The target is an ester cyclase from unclassified Chloroflexota.

Target sequence: MAIAQQQKTADTQTSNANDFRAAMASASARDHASFEAHLRDDVTFVNPMVGTVDKAGFRAFHTALWTGLPDINYKVERTVSEGDTVVGECTVTGTQRGELAGVPATNKWVKVPVIFIVDYENGKAKRWSSYLDTATLLRQIGAMK

Starting minibinder: SELYAQALFAALFMKNYQGLSFSEESKKRAEKFIKGPPESHSEEEIEEFLKFARKEIKKALKK

Structure prediction before any mutation:
């Protein structure tokens, strides 16, 4: 009984971690539909730059971000799972070939560590949180000294 | 400060991102924040602006 419960929990955690990696691959392809297929319709997103928004808000944020960094890549360095939560330690890279958040293209390289915390419900993301050093990003693109 | 960086991003987003509509009053307030030197803003002013900007962004996203 305890072994069977432990096995079921591990299988779910493995599935969620694999889903997270697949979602990051979709984001690296800048494919809105593929990425959003990993999300519940009632998903919430927490981001230090725009606050807490819904699924439509996350799409708008991705559009703005991916326009500025059309070669954006989300490298998953490792994951840690606890219950239905996956923590993804990632390195986000790209070249600012487009306008990013009102900053004209600089062609500067961006490399920022980002922690994603994703709470799963029934195999889809219910809450997606992003944590990063915003000042590092802005300095890299010349919007901040 | 990281708080200032978050506020600055939100201000730049409100002022310049063409994918959303913000009122002229909101854009003007964002521009004022951007033009002030970082040291001219108290932490309280930065927090107040960030709250304002996040509320306006959330409203704009629902349209």
């Amino acid at each position: 009984m305890a072994i069977a419960q432990q096995q079921k929990t591990a299988d779910t955690q493995t599935s969620n971690a694999n889903d997270f990696r697949a979602a990051m691959a979709s984001a690296s392809a800048r494919d809105h539909a593929s990425f959003e297929a990993h999300l519940r319709d009632d998903v919430t997103f927490v981001n230090p730059m725009v606050g807490t928004v819904d699924k439509a808000g996350f799409r708008a944020f991705h559009t703005a971000l991916w326009t500025g960094l059309p070669d954006i890549n989300y490298k998953v360095e490792r994951t840690v799972s606890e219950g239905d939560t996956v923590v993804g330690e990632c390195t986000v890279t790209g070249t600012q070939r487009g306008e990013l958040a009102g900053v004209p293209a600089t062609n500067k390289w961006v490399k920022v560590p980002v922690i994603f915390i994703v709470d799963y419900e029934n195999g889809k993301a219910k809450r997606w949180s992003s944590y990063l050093d915003t000042a590092t990003l802005l300095r890299q693109i010349g919007a901040m000294k | 400060s990281e708080l200032y960086a978050q506020a600055l991003f939100a201000a730049l987003f409100m002022k310049n991102y063409q994918g959303l509509s913000f009122s002229e009053e909101s854009k003007k307030r964002a521009e004022k924040f951007i033009k002030g030197p970082p040291e001219s803003h108290s932490e309280e002013e930065i927090e107040e602006f960030l709250k304002f900007a996040r509320k306006e962004i959330k409203k704009a996203l629902k349209k």

All structures here are predicted, and every verdict on binding comes from computation on their interfaces rather than from measurement.

The first variant gives the binder p.Gln18Leu in a loop, p.Lys35Ser in helix 2 and p.Phe52Glu in helix 3. None of the original residues touches the target consistently. The variant ranks lower than the starting design, which remains the reference, and cannot be placed reliably on the target. Contacts don't explain this, though replacing a phenylalanine with a charge might disturb the binder's own fold.

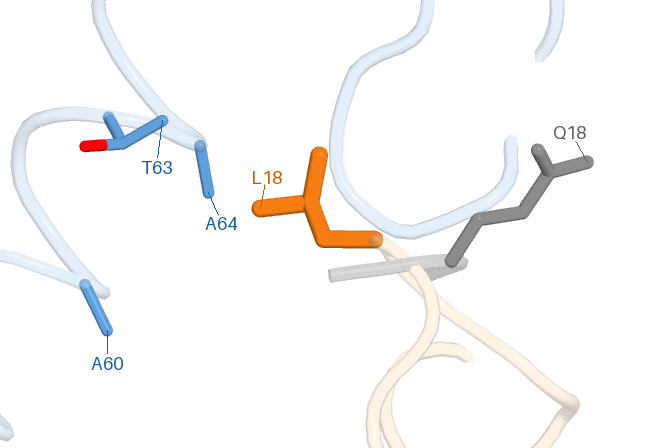
The p.Gln18Leu site near target Ala60, Thr63 and Ala64, with the old side chain gray, the new one orange and target residues blue. Dashes in these pictures mark polar contacts in a single prediction; only those that persist from model to model count as bonds in the text.

Next come p.Leu12Val and p.Phe13Tyr in helix 1, with p.Ile57Phe in helix 3. Binder Leu12 grazes the target's Ala101 to Val103 loop, Phe13 brushes target Ala64 and Ala101, and Ile57 rests on target Val50. Predicted affinity falls sharply, and no dependable binding mode emerges. The replacements are still largely hydrophobic, so shape may be the problem.

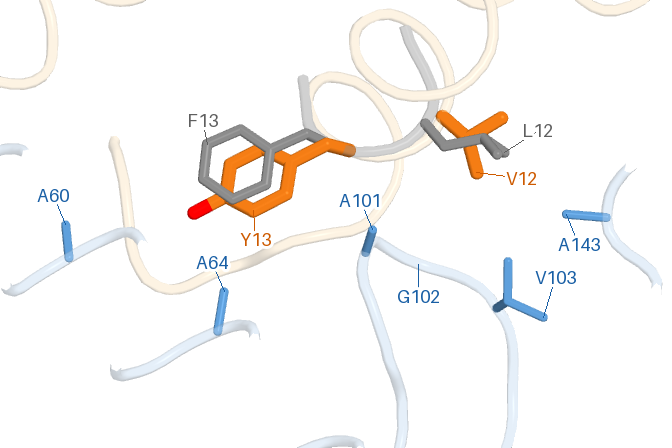
Mutations p.Leu12Val and p.Phe13Tyr overlaid on the reference pose, near target Ala64, Ala101 and Val103.

Another variant combines p.Glu2Leu, p.Gln6Tyr and p.Leu8Lys, all in helix 1. Binder Glu2 hydrogen-bonds to target Thr134 and the backbone at Thr134 and Ala135, Gln6 lies against target Pro48 and Thr134, and Leu8 meets target Leu138 and Met144. The design ranks far lower, with its placement uncertain. Leucine cannot make glutamate's side-chain hydrogen bonds, and lysine brings charge to a greasy patch, so either could contribute.

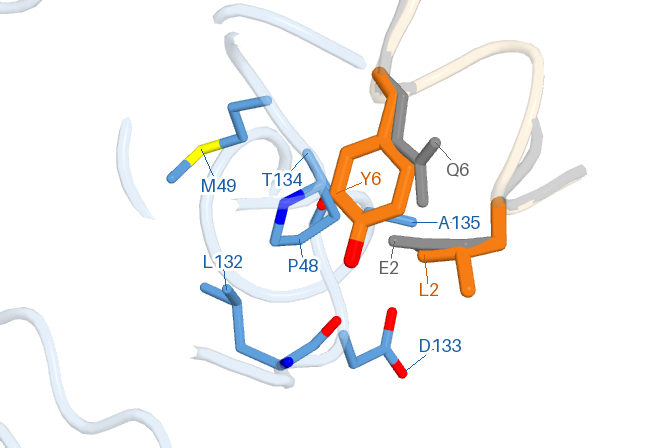
Mutations p.Glu2Leu and p.Gln6Tyr overlaid on the reference pose, near target Pro48, Thr134 and Ala135.

With p.Ala5Ile, p.Phe13Trp and p.Leu61Ala, two side chains grow in helix 1 and one shrinks in helix 3. Binder Ala5 nestles against target Thr134, Ala135 and Met144, Phe13 makes only glancing contact, and Leu61 covers target Val53 and Gly57. The result is a large fall in predicted affinity and no trustworthy pose. One possibility is that branched isoleucine cannot fit where alanine's methyl sits.

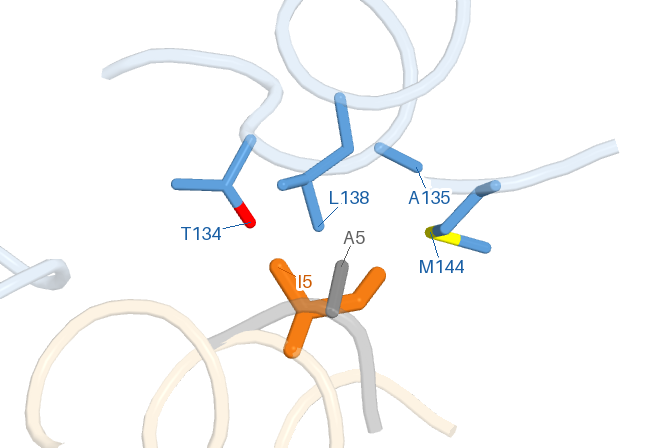
The p.Ala5Ile site among target Thr134, Ala135, Leu138 and Met144.

Now take p.Gln6Glu, p.Leu12Phe and p.Asn16Phe. Binder Gln6 touches target Pro48 and Thr134, while Leu12 skims the target loop where binder Asn16 hydrogen-bonds to the backbone of target Gly102. This ranks lower, and its contacts are unresolved. Phenylalanine cannot replace that hydrogen bond, and a new carboxylate near target Asp133 may be unwelcome.

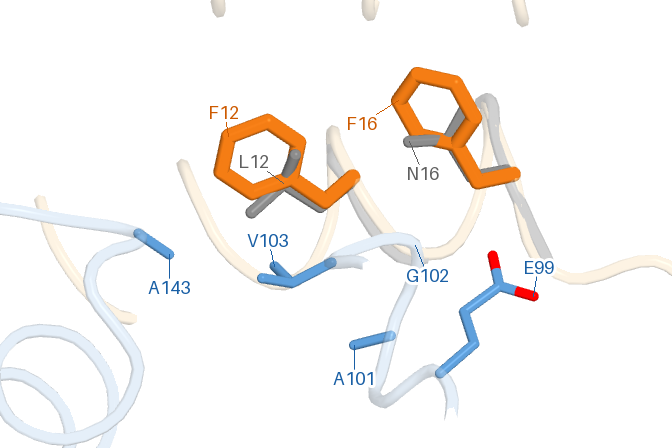
Mutations p.Leu12Phe and p.Asn16Phe overlaid on the reference pose, beside target Ala101, Gly102 and Val103.

The set p.Ala5Leu, p.Leu12Val and p.Phe13Ile alters the binder's close approach to target Thr134, Ala135 and Met144, plus two light contacts around target Ala101. Predicted affinity drops steeply, leaving no clear docking arrangement. Crowding at binder position 5 is again plausible, although the accompanying mutations prevent a firm assignment.

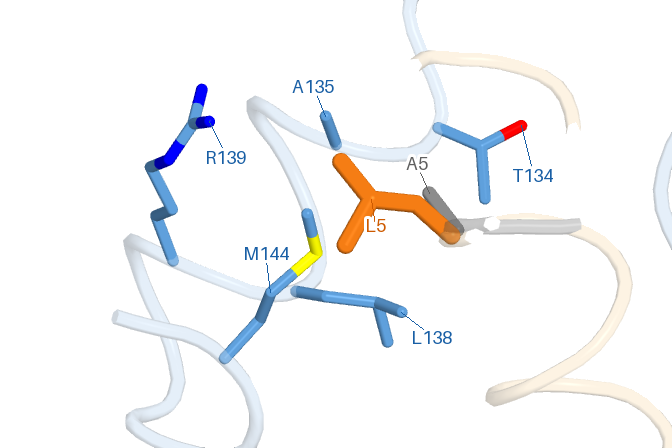
Mutation p.Ala5Leu overlaid on the reference pose, facing target Thr134, Ala135, Leu138 and Met144.

In p.Gln6His, p.Phe9Met and p.Phe13Val, the middle mutation replaces a ring seated among target Met49, Phe61, Ala101 and Leu138. Binder Gln6 and Phe13 flank it, near target Pro48 and Ala64 respectively. The variant ranks lower and lacks a reliable pose. Flexible methionine may fill that hydrophobic site less well than a flat ring does.

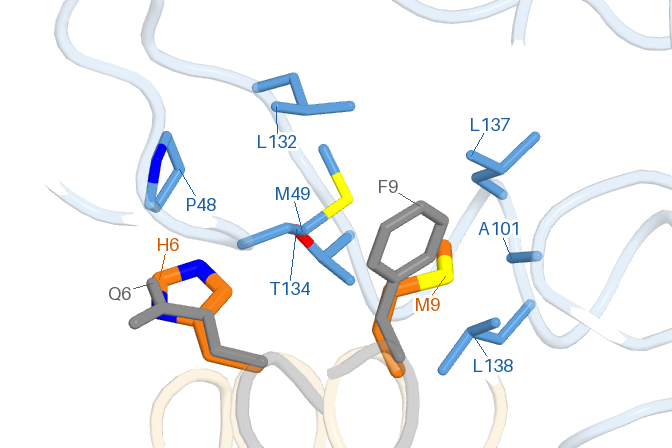
Mutations p.Phe9Met and p.Gln6His with target Pro48, Met49, Thr134 and Leu138.

The following variant carries p.Glu2His, p.Ala10Gln and p.Arg54Trp. Binder Glu2 bonds to the target backbone at Thr134 and Ala135, Ala10 just reaches target Met49, and Arg54, in helix 3, bonds to the backbone of target Pro48 while leaning on Gly51. The design ranks much lower. No convincing complex forms in the prediction, perhaps because two polar attachments are altered at once.

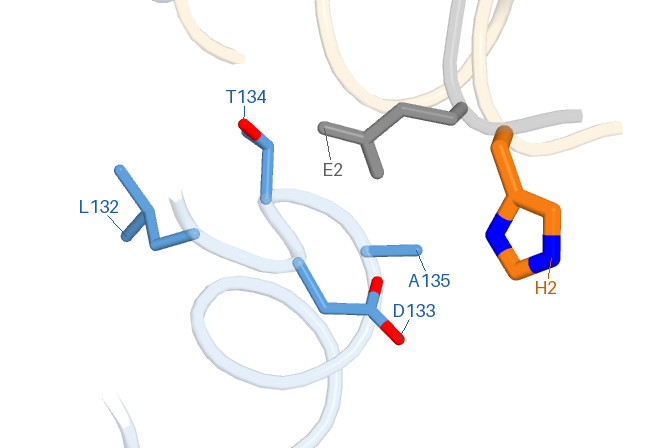
Mutation p.Glu2His overlaid on the reference pose, beside target Leu132 through Ala135.

Then p.Ala5Ile and p.Leu12Val return alongside p.Arg54Lys. The original residues sit by target Thr134, Val103 and Pro48, respectively. Predicted affinity falls a long way, and the binding geometry is uncertain. Lysine keeps arginine's charge but not its reach, and every variant enlarging binder Ala5 has fared badly, which suggests limited room there.

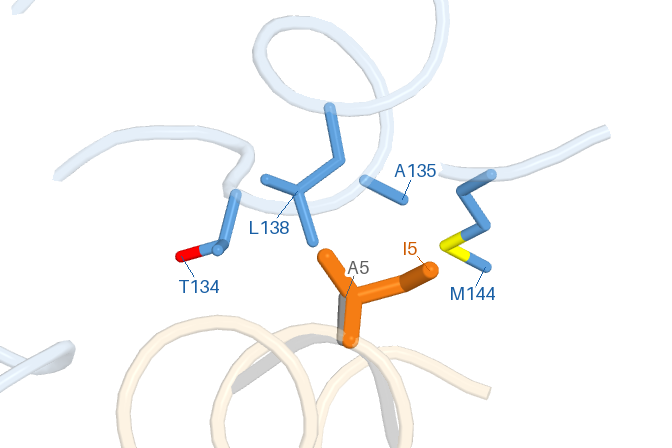
Mutation p.Ala5Ile overlaid on the reference pose, against target Thr134, Ala135, Leu138 and Met144.

Consider p.Phe9Ile, p.Phe13Tyr and p.Leu61Phe. Binder Phe9 occupies the site around target Met49 and Leu138, Phe13 grazes target Ala64, and Leu61 lies over target Val53 and Gly57. This combination ranks lower, without a well-defined pose. Losing the ring at position 9 is a reasonable suspect, but it isn't tested alone.

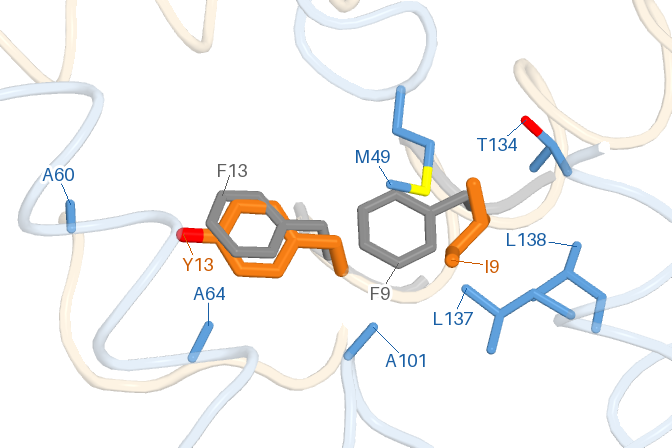
Mutations p.Phe9Ile and p.Phe13Tyr overlaid on the reference pose, near target Met49, Ala64 and Leu138.

The next set is p.Tyr17His, p.Leu61Ser and p.Lys62Ser. Binder Tyr17, in a loop, rests on target Ala64, Leu61 lies on target Val53 and Gly57, and Lys62 has no lasting partner. Predicted affinity rises greatly, and this becomes the reference, with all three mutations carried forward.

Binder Ser61 still touches target Val53 and now hydrogen-bonds to both the backbone and side chain of target Asp54. Binder Ser62 brushes that aspartate, while His17 has no steady contact. Elsewhere, binder Phe9 gains target Leu100, and Phe13 settles against target Ala60 and Phe61. A small hydroxyl probably suits this polar spot and may let helix 1 seat better, though no single mutation can take the credit.

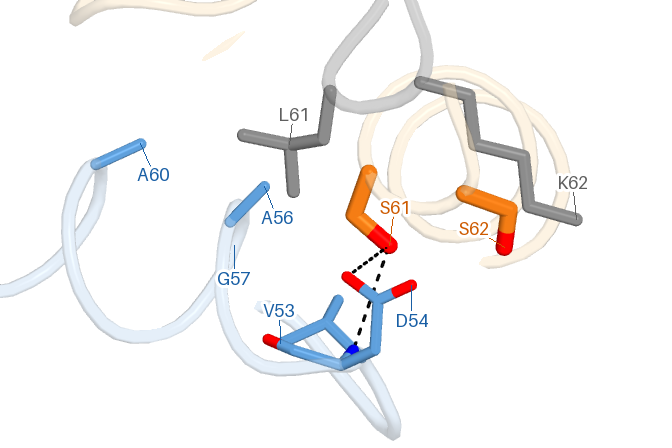
Mutations p.Leu61Ser and p.Lys62Ser beside target Val53, Asp54 and Gly57.

On that background come p.Glu2Asp, p.Gln18Glu and p.Ile57Val. Binder Glu2 bonds to target Thr134 and Ala135, Gln18 now lies against target Ala64, and Ile57 against target Val50. The variant ranks lower. Binder Asp2 keeps the backbone hydrogen bonds but loses the one to the side chain of target Thr134. Binder Glu18 disengages and Val57 only skims target Val50 and Val53, although His17 picks up target Thr63. The shorter side chains at positions 2 and 57 seem to lack reach.

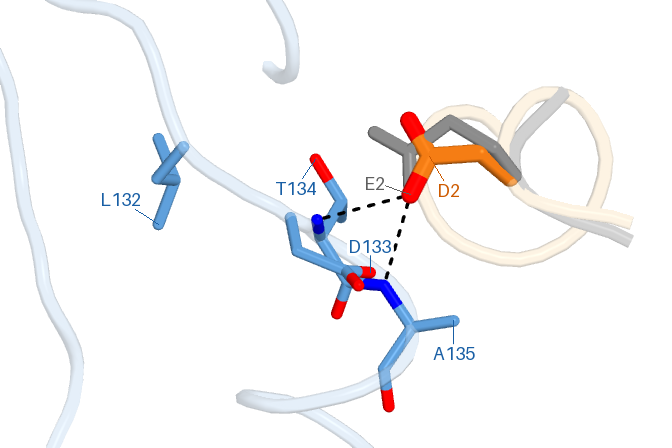
The p.Glu2Asp site with target Asp133, Thr134 and Ala135.

Another variant pairs p.Glu2Asp with p.Ile57Leu and p.Ser61Phe, changing the binder's partners for target Thr134, Val50 and Asp54, respectively. Here predicted affinity falls heavily. Binder Asp2 again misses the threonine side-chain bond, while Leu57 retains target Val50. The binder's new Phe61 spreads over target Val50, Val53, Gly57 and Ala60 but makes no bonds to Asp54. Meanwhile binder Phe9 loses target Phe61 and Leu100, and Phe13 loses target Ala60. The bulky ring may gain local contact at the price of propping helix 1 away.

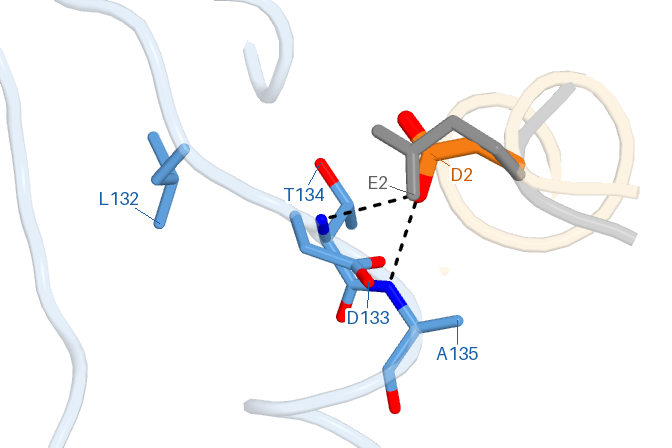
Mutation p.Glu2Asp next to target Leu132 through Ala135.

Next are p.Glu2Ile, p.Phe9Asp and p.Ile57Pro. These replace the hydrogen-bonding partner of target Thr134, the ring among target Met49, Phe61 and Leu138, and a contact with target Val50. The design ranks far lower and has no credible pose. Each mutation has a plausible cost: lost hydrogen bonds, a charge in a hydrophobic site, and a proline within helix 3.

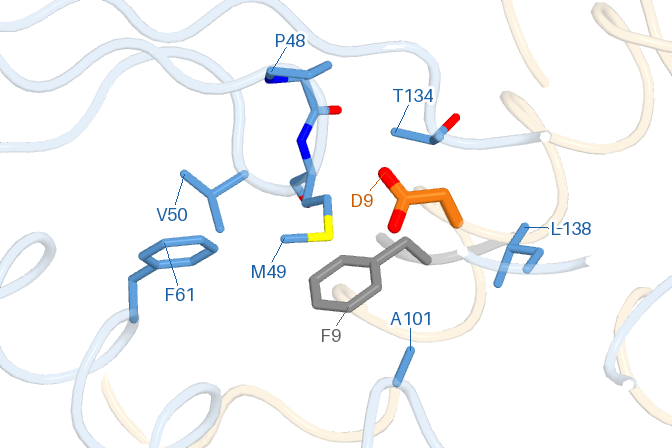
The p.Phe9Asp site among target Met49, Val50, Phe61 and Leu138.

With p.Leu12Ile, p.Asn16Val and p.Gln18Leu, the changes cluster around the end of helix 1. In the reference, binder Leu12 meets target Val103, Asn16 bonds to the backbone of target Ala101, and Gln18 touches target Ala64. A steep fall in predicted affinity follows, with placement unresolved. As with phenylalanine earlier, valine at position 16 may leave the target loop's backbone without a polar partner.

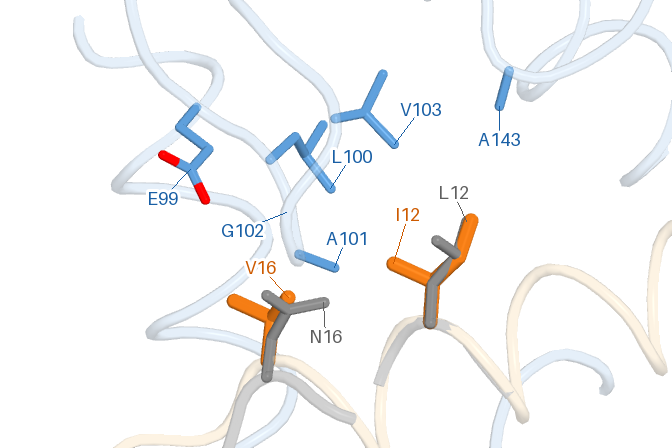
Mutations p.Asn16Val and p.Leu12Ile overlaid on the reference pose, along target Ala101, Gly102 and Val103.

The trio p.Leu8Val, p.Phe9Val and p.Phe13Ile runs along helix 1. Binder Leu8 and Phe9 share target Leu138, and Phe13 contacts target Val50, Ala60, Phe61 and Ala64. The variant ranks far below the reference, and no pose is dependable. These beta-branched residues probably fill less of the hydrophobic surface and may also weaken the helix.

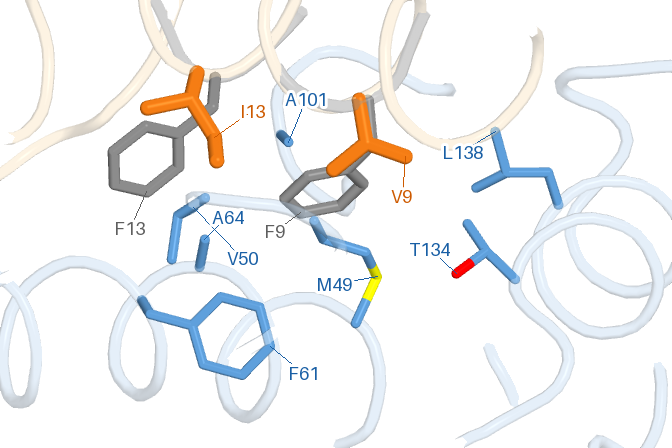
Mutations p.Phe9Val and p.Phe13Ile overlaid on the reference pose, near target Val50, Phe61 and Ala64.

Now come p.Phe9Leu, p.Ala10Met and p.Gln18Tyr. Binder Phe9 fills its hydrophobic site, Ala10 grazes target Met49, and Gln18 rests on target Ala64. Predicted affinity is much lower, and the new contacts cannot be read reliably. Every variant replacing Phe9 has lost ground, suggesting that even leucine is a poor substitute for the ring.

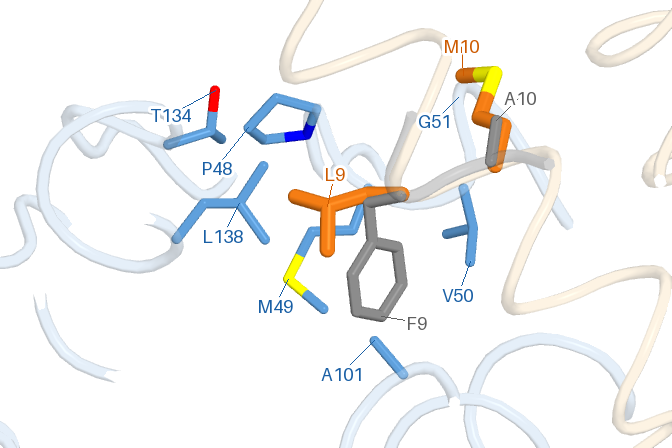
Mutations p.Phe9Leu and p.Ala10Met with target Met49, Val50, Ala101 and Leu138.

The next variant combines p.Glu2Arg and p.Tyr4Phe in helix 1 with p.Lys58Glu in helix 3. Binder Glu2 bonds to target Thr134 and Ala135 near the like-charged target Asp133, Tyr4 touches target Met144, and Lys58 grazes target Thr52 and Val53. The design ranks far lower, with no reliable pose. Accepting backbone hydrogen bonds may matter more at position 2 than complementing the nearby charge, though the other mutations could also contribute.

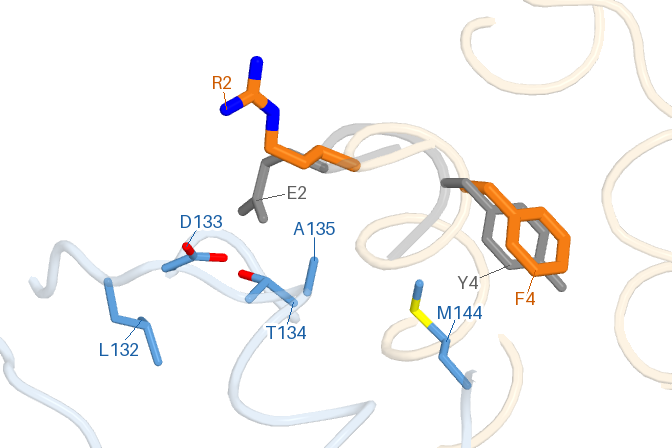
Mutations p.Glu2Arg and p.Tyr4Phe overlaid on the reference pose, near target Asp133, Thr134 and Met144.

Another variant carries p.Ala10Met, p.Gln18Lys and p.Pro38Glu. Binder Ala10 just reaches target Met49 and Gln18 rests on target Ala64, while Pro38, in a loop, has no regular target contact. The variant ranks higher and becomes the reference, keeping all three mutations. Binder Met10 lies against target Met49 and Val50, Lys18 has no steady partner, and Glu38 brushes target Met144. Binder Arg54 lets go of target Pro48 and Gly51. The added hydrophobic contact plausibly outweighs those losses as long as binder Phe9 is in place, though methionine's contribution isn't isolated.

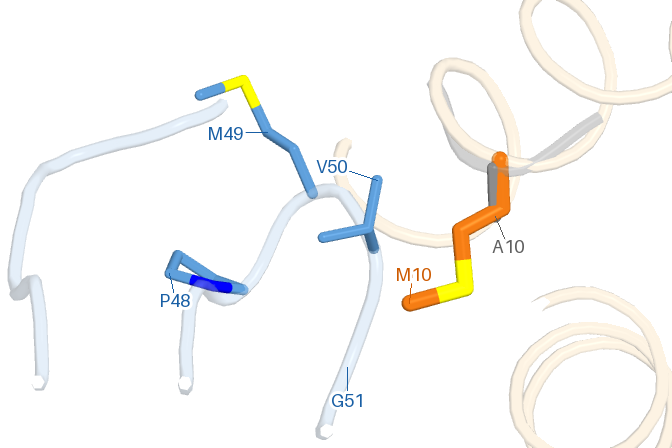
The p.Ala10Met site beside target Pro48, Met49, Val50 and Gly51.

The best design overall is that last variant, which ranks far higher than the start and carries p.Ala10Met, p.Tyr17His, p.Gln18Lys, p.Pro38Glu, p.Leu61Ser and p.Lys62Ser.

Final sequence: SELYAQALFMALFMKNHKGLSFSEESKKRAEKFIKGPEESHSEEEIEEFLKFARKEIKKASSK

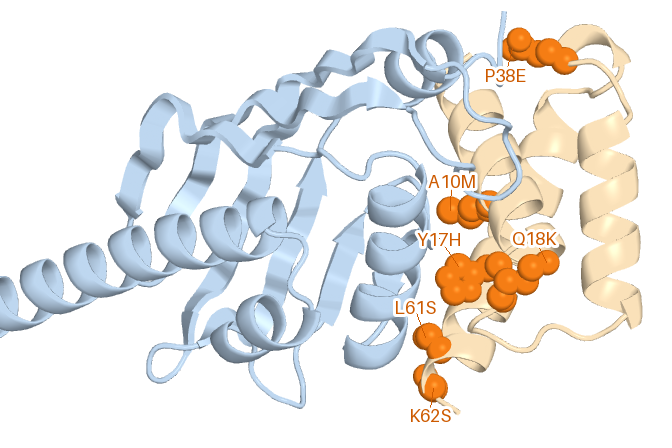
The final complex, with the target pale blue, the binder pale orange and side chains that differ from the start as orange spheres.

The predictions favor an interface carried mainly by helix 1. Binder Phe9 and Phe13 supply aromatic rings to the surface formed by target Met49, Val50, Phe61, Ala64 and Leu138, supported by hydrophobic Leu8 and Met10 on the binder. A small residue is favored at position 5, while binder Glu2 and Asn16 provide polar groups for the target's backbone. On helix 3, the preferred residues are Ile57 against target Val50 and a small Ser61 by target Val53. That serine's bonds to target Asp54 are not evident in the final model, so its size may matter as much as its hydroxyl.

Since the mutations all come in groups, the warnings are inferences: the predictions weigh against bulk at binder positions 5 and 61, charge at 8 and 9, replacement of the phenylalanines at 9 and 13, and loss of hydrogen bonding at 2 and 16.